Designing a nanobody against a PaaI family thioesterase

The target is a PaaI family thioesterase from Rhizobium sp. TH135, and the sequence used here may be one domain of it. The binding site brings together a loop rich in proline and leucine near the N-terminus, the end of a helix with its following loop, and a strand leading to an arginine.

Target sequence: MADLLPFELQPPILGQITLTASPTDDFHNLVGTVHGGWIMTMLDTAMALAAQTTLAAGEACMSHETSAKFVKPVRSNAGPVTITGRVISRGRSLITLDGQVQDQNGKLLAHGTSTCVVMAV

Starting nanobody sequence: QVQLVESGGGLVQPGGSLRLSCAASGFTSDGGIAGWFRQDPGKEREFVAALIVSAGITAYADSVKGRFTISRDNAKNTLYLQMNNPKPEDTAVYYCARYQRNPDDSGVHFRIYWGQGTQVTVSS

In silico complex, binder last:
């Protein structure tokens, strides 16, 4: 099944998610670097999945705030990046998270934080 | 009490198929991460596949990608592993696992619950 934002999920750990993804030509800007929107989406996805590993059945979470800092440009032809999401704290109704985007050599490209609210569904 | 019971193991020919099941009972909540591991005698258990229950997102070991599929029947609280095109190196005892968080903990400490295992033998 094709997905607009394809990624591979590495074996998950409760509270910690690692994705690998390669930016494609569909997400580059005029100078050949990847749009910040793609990077933000990958960070948010990794952090949200990390939060979801801590949910019980009948719980959902919704991102309340997500922020990112872009440290280095991401080139569309640079190969796969690693995106990690980690639960910092899992309270009864609030989950706080951080995440990173790294290149193949482990250099930091971007990082961010998120807060998710747990609700019953 | 918490129980995970695997079934569906047995002898299979290379290129055939086999479906493993894992029935779960006694859990107070049905979430977290569910997965399959396998183990040869004398070796550590190795990861095969996992499912993030609330998200429905799956992960697979490279050695089984494209051949095995993890799935879950929410109504029956049953986890499945569909093993298509098995190879002799897939011969192992297969264990299902469930990761659950301690709800009284603001961290992410967890407990892993294991089934008893089911033998899969792929004839050479």
């Amino acid at each position: 099944m094709a997905d607009l934002l394809p990624f591979e999920l590495q074996p998950p750990i409760l509270g910690q998610i690692t994705l690998t993804a390669s930016p494609t030509d569909d997400f580059h800007n005029l100078v050949g670097t990847v749009h910040g929107g793609w990077i933000m989406t990958m960070l948010d996805t990794a952090m949200a999945l990390a939060a979801q590993t801590t949910l019980a059945a009948g719980e959902a979470c919704m991102s309340h705030e997500t922020s990112a800092k872009f440290v280095k440009p991401v080139r569309s032809n640079a190969g796969p990046v690693t995106i990690t999401g980690r639960v910092i704290s899992r309270g009864r109704s609030l989950i706080t998270l951080d995440g990173q985007v790294q290149d193949q050599n482990g250099k930091l490209l971007a990082h961010g934080t998120s807060t998710c609210v747990v609700m019953a569904v | 009490q918490v129980q995970l019971v695997e079934s569906g193991g047995g002898l299979v020919q290379p290129g055939g198929s086999l479906r493993l099941s894992c029935a779960a009972s006694g859990f107070t909540s049905d979430g977290g991460i569910a997965g399959w591991f396998r183990q040869d005698p004398g070796k550590e258990r190795e990861f095969v596949a996992a499912l993030i229950v609330s998200a429905g997102i799956t992960a697979y070991a490279d050695s089984v990608k494209g051949r095995f599929t993890i799935s879950r029947d929410n109504a029956k609280n049953t986890l499945y592993l569909q093993m298509n095109n098995p190879k002799p190196e897939d011969t192992a005892v297969y264990y299902c696992a469930r990761y659950q968080r301690n709800p009284d903990d603001s961290g992410v400490h967890f407990r892993i619950y294991w089934g008893q295992g089911t033998q899969v033998t792929v004839s050479s």

Residues are numbered sequentially along each chain, without an antibody numbering scheme. All structures and effects on binding here are a computer model's plausible guesses, not measurements. Each round makes replacements in the nanobody and compares the result with the current lead, the best design so far.

What does F110L, in CDR3, do to the starting design? The predicted effect is strongly negative. The binder's F110 rests against the target's I13 and L14, and with leucine the model finds no dependable way to dock the nanobody. Keeping a side chain hydrophobic is evidently no guarantee of keeping the fit.

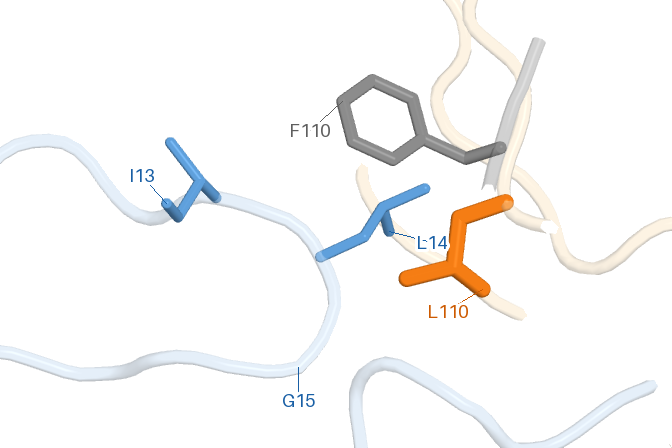
F110L beside the target's I13, L14 and G15, with the old side chain gray, the new one orange and target residues blue. Only one of the repeated predictions is pictured each time, with dashes for its possible hydrogen bonds; the discussion ignores those that don't recur across predictions.

How does G32L/Y99W, in CDR1 and CDR3, fare? It scores far below the current lead, with no reliable binding arrangement. G32 makes a backbone hydrogen bond with the target's L55, while Y99 only grazes the target's L14. Both replacements add bulk, and either could be responsible.

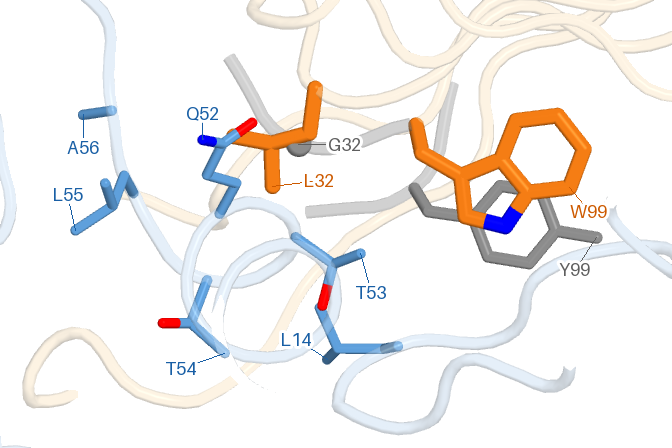
G32L/Y99W with the target's L14 and Q52 through A56.

Is there room for I33W in CDR1? The predicted effect is heavily negative, and the docking becomes uncertain. I33 nestles among the target's P12, I13, L14 and T53, a spot that probably suits a compact hydrophobic side chain better than a broad double ring.

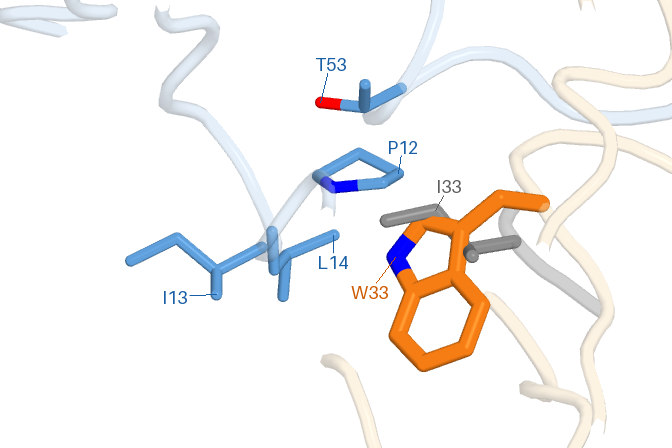
I33W among the target's P12, I13, L14 and T53.

What about R101Q/F110L, both in CDR3? This scores well below the current lead, again without a trustworthy complex. R101 lies against the target's L14, T54 and R90, close to the last one's positive charge. Glutamine removes that like-charge pairing, but F110L does great damage alone, so the round says little about R101Q.

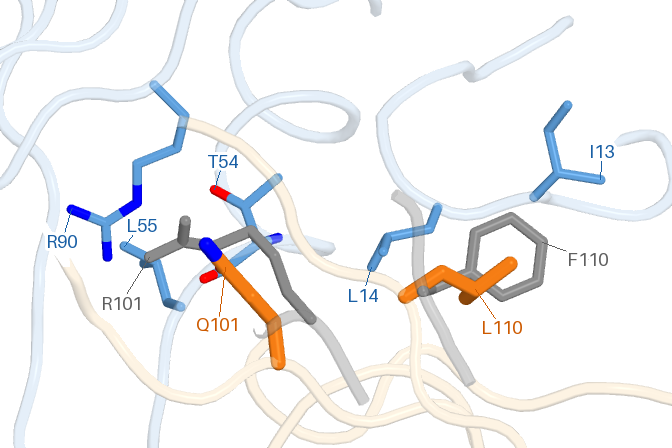
R101Q/F110L with the target's I13, L14, T54, L55 and R90.

Does A50I, in CDR2, change the picture? Its predicted effect is large and negative. Isoleucine meets the target's P12 just as alanine does. New contacts appear with the target's L55 and A57, but the binder's I52, R101 and V108 lose the target's L9, T54 and G15, respectively. The extra bulk may nudge the whole nanobody out of position.

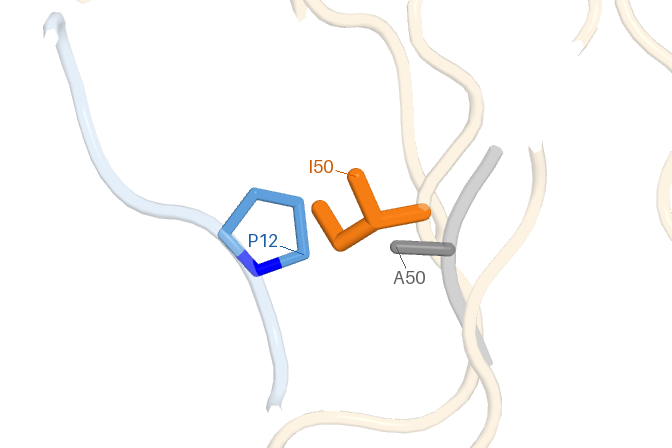
A50I next to the target's P12.

What happens with Y99M in CDR3? The design scores above the current lead. Where tyrosine only brushes the target's L14, methionine settles against both I13 and L14, although the binder's V108 lets go of the target's G15. A flexible, nonpolar chain plausibly follows this greasy surface better than a rigid ring. Y99M is carried forward, and the following rounds build on it.

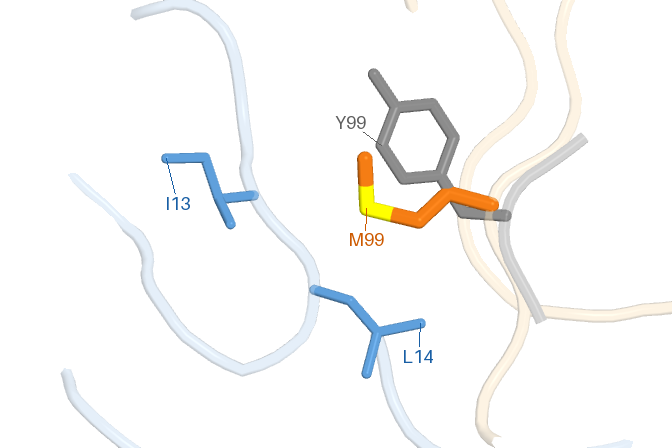
Y99M beside the target's I13 and L14.

On this background, how does A50I/R101N do? The predicted effect is sharply negative, and no convincing pose emerges. The pair enlarges the CDR2 side chain facing the target's P12 and shortens the CDR3 one reaching its L14, T54 and R90. A50I is already costly alone, so asparagine's share is unknown.

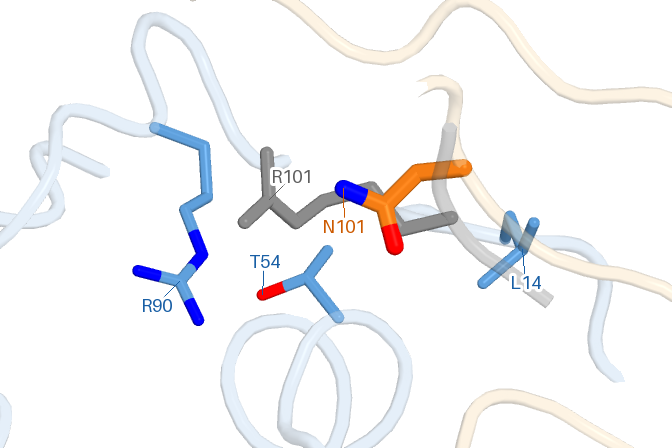
R101N with the target's L14, T54 and R90.

Where does S29D/I52T, in CDR1 and CDR2, land? It scores far below the current lead and has no dependable placement. S29 only skims the target's A56 and A57, whereas the binder's I52 fills the space among the target's L9, P12, L49, Q52 and T53. A smaller, polar threonine in that hollow is the likelier problem, though the new negative charge is not tested separately.

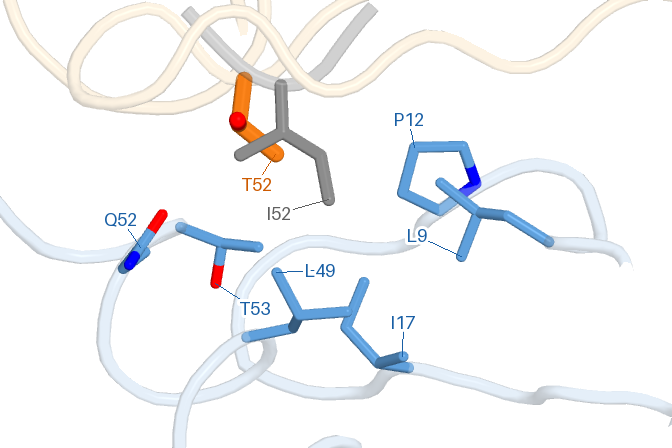
I52T with the target's L9, P12, I17, L49, Q52 and T53.

What comes of G107W/V108I, neighbors in CDR3? The predicted effect is markedly negative. Tryptophan leans on the target's R90, which glycine hardly reaches, but isoleucine fails to keep valine's hold on the target's V87. CDR1 also loses its backbone hydrogen bonds to the target's L55 and A57, and the binder's I52 parts from the target's Q52. Added bulk on one side may lift the other.

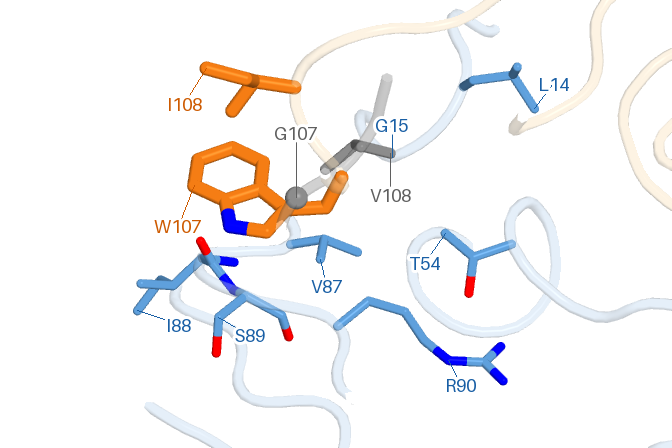
G107W/V108I with the target's L14, G15, T54 and V87 through R90.

How does the small CDR1 replacement G32S compare? It scores below the current lead. Instead of glycine's backbone-to-backbone bond with the target's L55, serine hydrogen-bonds to the target's backbone at T53 and L55 and presses on T53. Meanwhile the binder's D30 loses its bond to the target's A57, and hydrophobic contacts with the target's L49 and I13 slip. Even a small side chain seems to disturb this close approach.

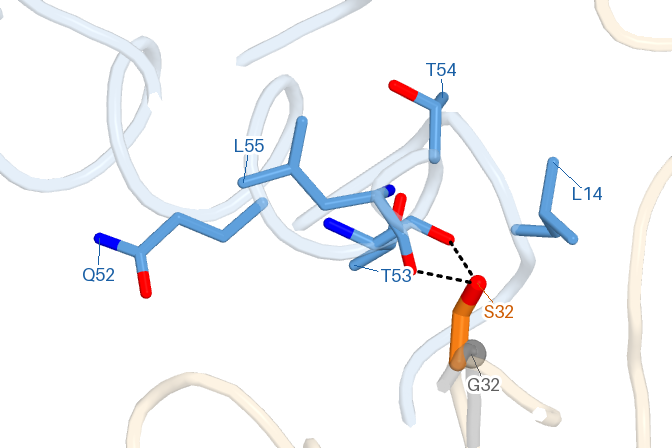
G32S with the target's L14 and Q52 through L55.

What does R101Y do on its own in CDR3? The predicted effect is strongly negative. Tyrosine keeps the target's T54 and R90 but misses L14, and the binder's M99 and V108 come away from the target's I13 and V87. Arginine's long, flexible chain may be worth more than the repulsion from R90 costs.

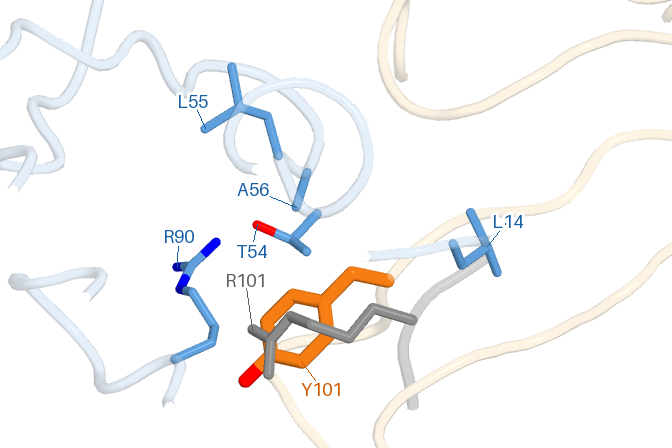
R101Y with the target's L14, T54, L55, A56 and R90.

And G31R, in CDR1? It scores a long way below the current lead. Glycine has only glancing contact with the target's L55, while arginine lies against the target's A56. The binder's S54 picks up the target's L55, but its I52 and M99 lose the target's L49 and I13. The loop may depend on glycine's flexibility to sit properly.

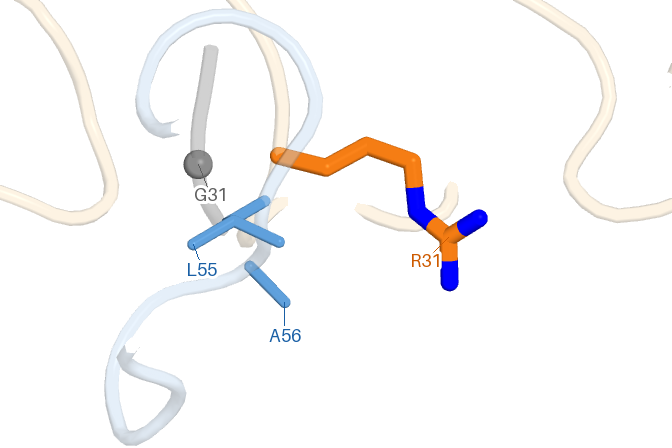
G31R beside the target's L55 and A56.

How does I52M/V108I, in CDR2 and CDR3, turn out? The predicted effect is negative by a wide margin. Methionine reaches the target's I17 and keeps L49 and T53, but gives up L9, P12 and Q52. I108 still touches the target's V87. The binder's S54 loses its side-chain bond to the target's Q52, and M99 leaves the target's I13 and L14. The contacts cast suspicion on methionine, without isolating it.

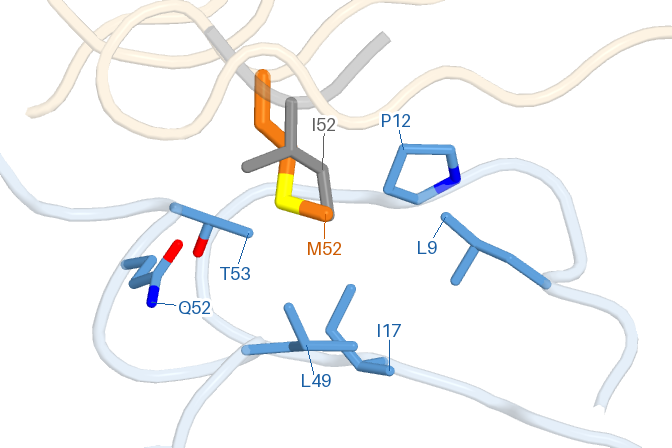
I52M with the target's L9, P12, I17, L49, Q52 and T53.

What follows from V108F in CDR3? The design scores far below the current lead. Phenylalanine adds the target's G15 and T54 to valine's contact with V87, yet CDR1 loses its backbone bonds to the target's L55 and A57, and the binder's I52 leaves the target's Q52. These losses match those of G107W/V108I, suggesting that bulk here pries the interface open.

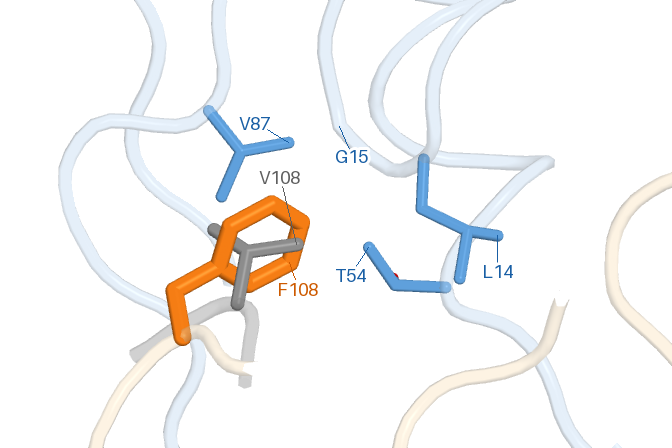
V108F with the target's L14, G15, T54 and V87.

What is the effect of A50I/R101L, in CDR2 and CDR3? It is predicted to be severely negative, leaving the binding arrangement unresolved. Leucine offers a shorter, uncharged chain to the target's L14, T54 and R90, but with isoleucine again facing the target's P12, it cannot be judged separately.

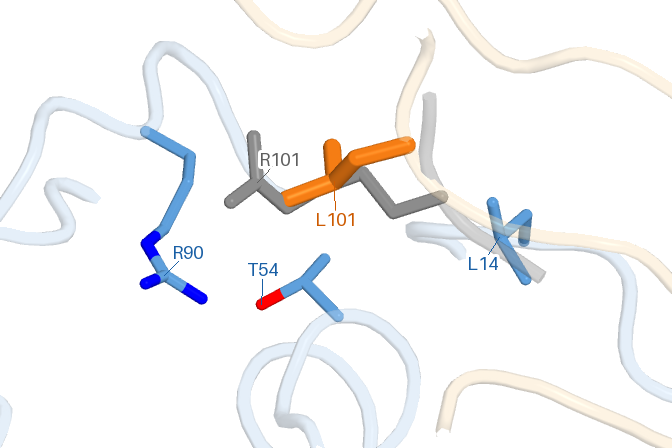
R101L with the target's L14, T54 and R90.

How about A55Y/D105E, also in CDR2 and CDR3? This scores well below the current lead. Alanine scarcely reaches the target's L49 and Q52, while tyrosine rests on L49. Glutamate loses aspartate's faint contact with the target's R90. The binder's I57 gains the target's F7, and G107 forms a backbone bond with R90. These contacts do not explain the drop.

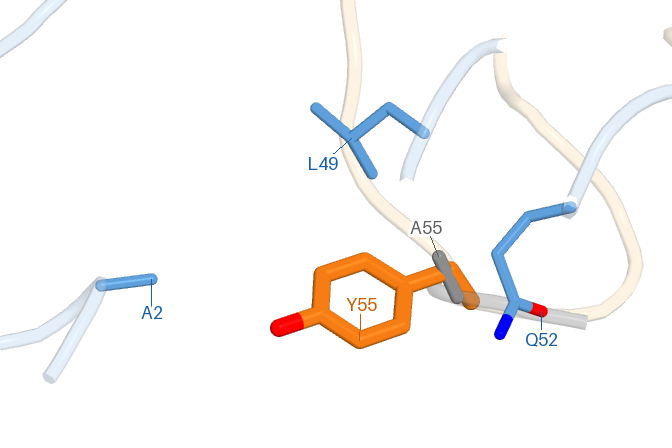
A55Y with the target's A2, L49 and Q52.

What does D105E do alone? The predicted effect is about neutral, and the current lead stays. Glutamate again makes no lasting target contact, and the bond between the binder's G107 and the target's R90 reappears. That points to A55Y as the likely source of the previous round's loss.

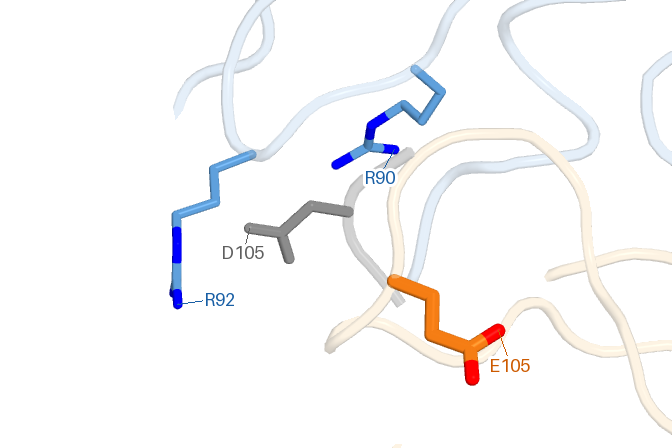
D105E near the target's R90 and R92.

Where does D30F/F110N, in CDR1 and CDR3, stand? It scores above the current lead, and both replacements are kept. F30 gives up aspartate's backbone bond with the target's A57 and only brushes that residue. N110 touches the target's I13, whereas the current lead's phenylalanine touches L14. The binder's R101 gains a hydrogen bond to the backbone of the target's T54, while I33 and R101 lose the target's L14 and M99 loses its I13. The new bond may help, but neither replacement can be credited alone.

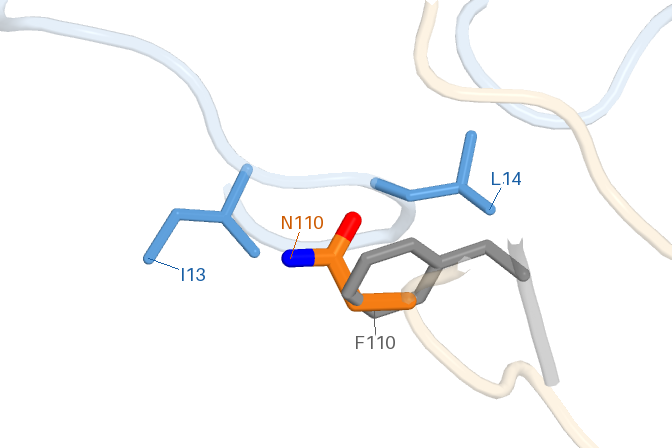
F110N beside the target's I13 and L14.

The best design overall carries D30F/Y99M/F110N. It scores far above the start, and its interface is predicted with confidence.

Final nanobody sequence: QVQLVESGGGLVQPGGSLRLSCAASGFTSFGGIAGWFRQDPGKEREFVAALIVSAGITAYADSVKGRFTISRDNAKNTLYLQMNNPKPEDTAVYYCARMQRNPDDSGVHNRIYWGQGTQVTVSS

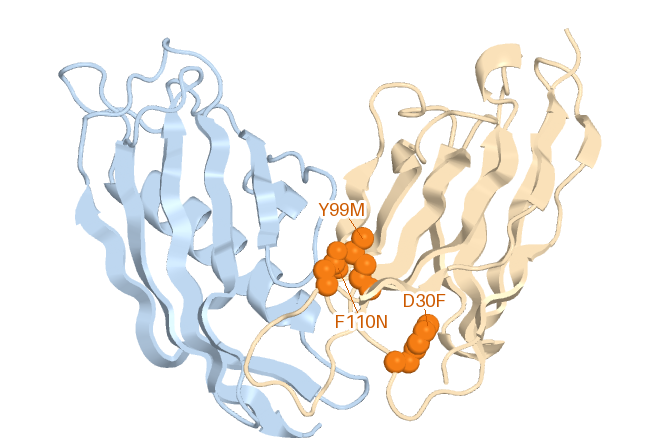
The whole final complex, with the target pale blue, the binder pale orange and side chains that differ from the start as orange spheres.

The predictions favor compact hydrophobic side chains against the target's L9 to L14 loop and nearby helix. On the binder, that means isoleucine at 33 and 52, a small alanine at 50 and valine at 108, supported by F47 on the target's P11 and by I57 and A59 on its L9. Polar contacts surround this core: the binder's G32 and S106 pair with the target's backbone at L55 and R90, its S54 bonds to the target's Q52, and its K65 forms a salt bridge with the target's E8. Arginine at binder position 101, reaching the target's T54, is worth keeping despite the nearby like charge.

Methionine is favored over tyrosine at 99, though its direct contacts fade in the final design. Position 110 need not be aromatic: leucine does poorly in the starting design, but asparagine is favored alongside F30 and M99. The main things to avoid are side chains in place of the glycines at 31 and 32, and added bulk at 33, 50, 108 and probably 55. In these models, a larger residue often gains a local contact at the expense of the fit elsewhere.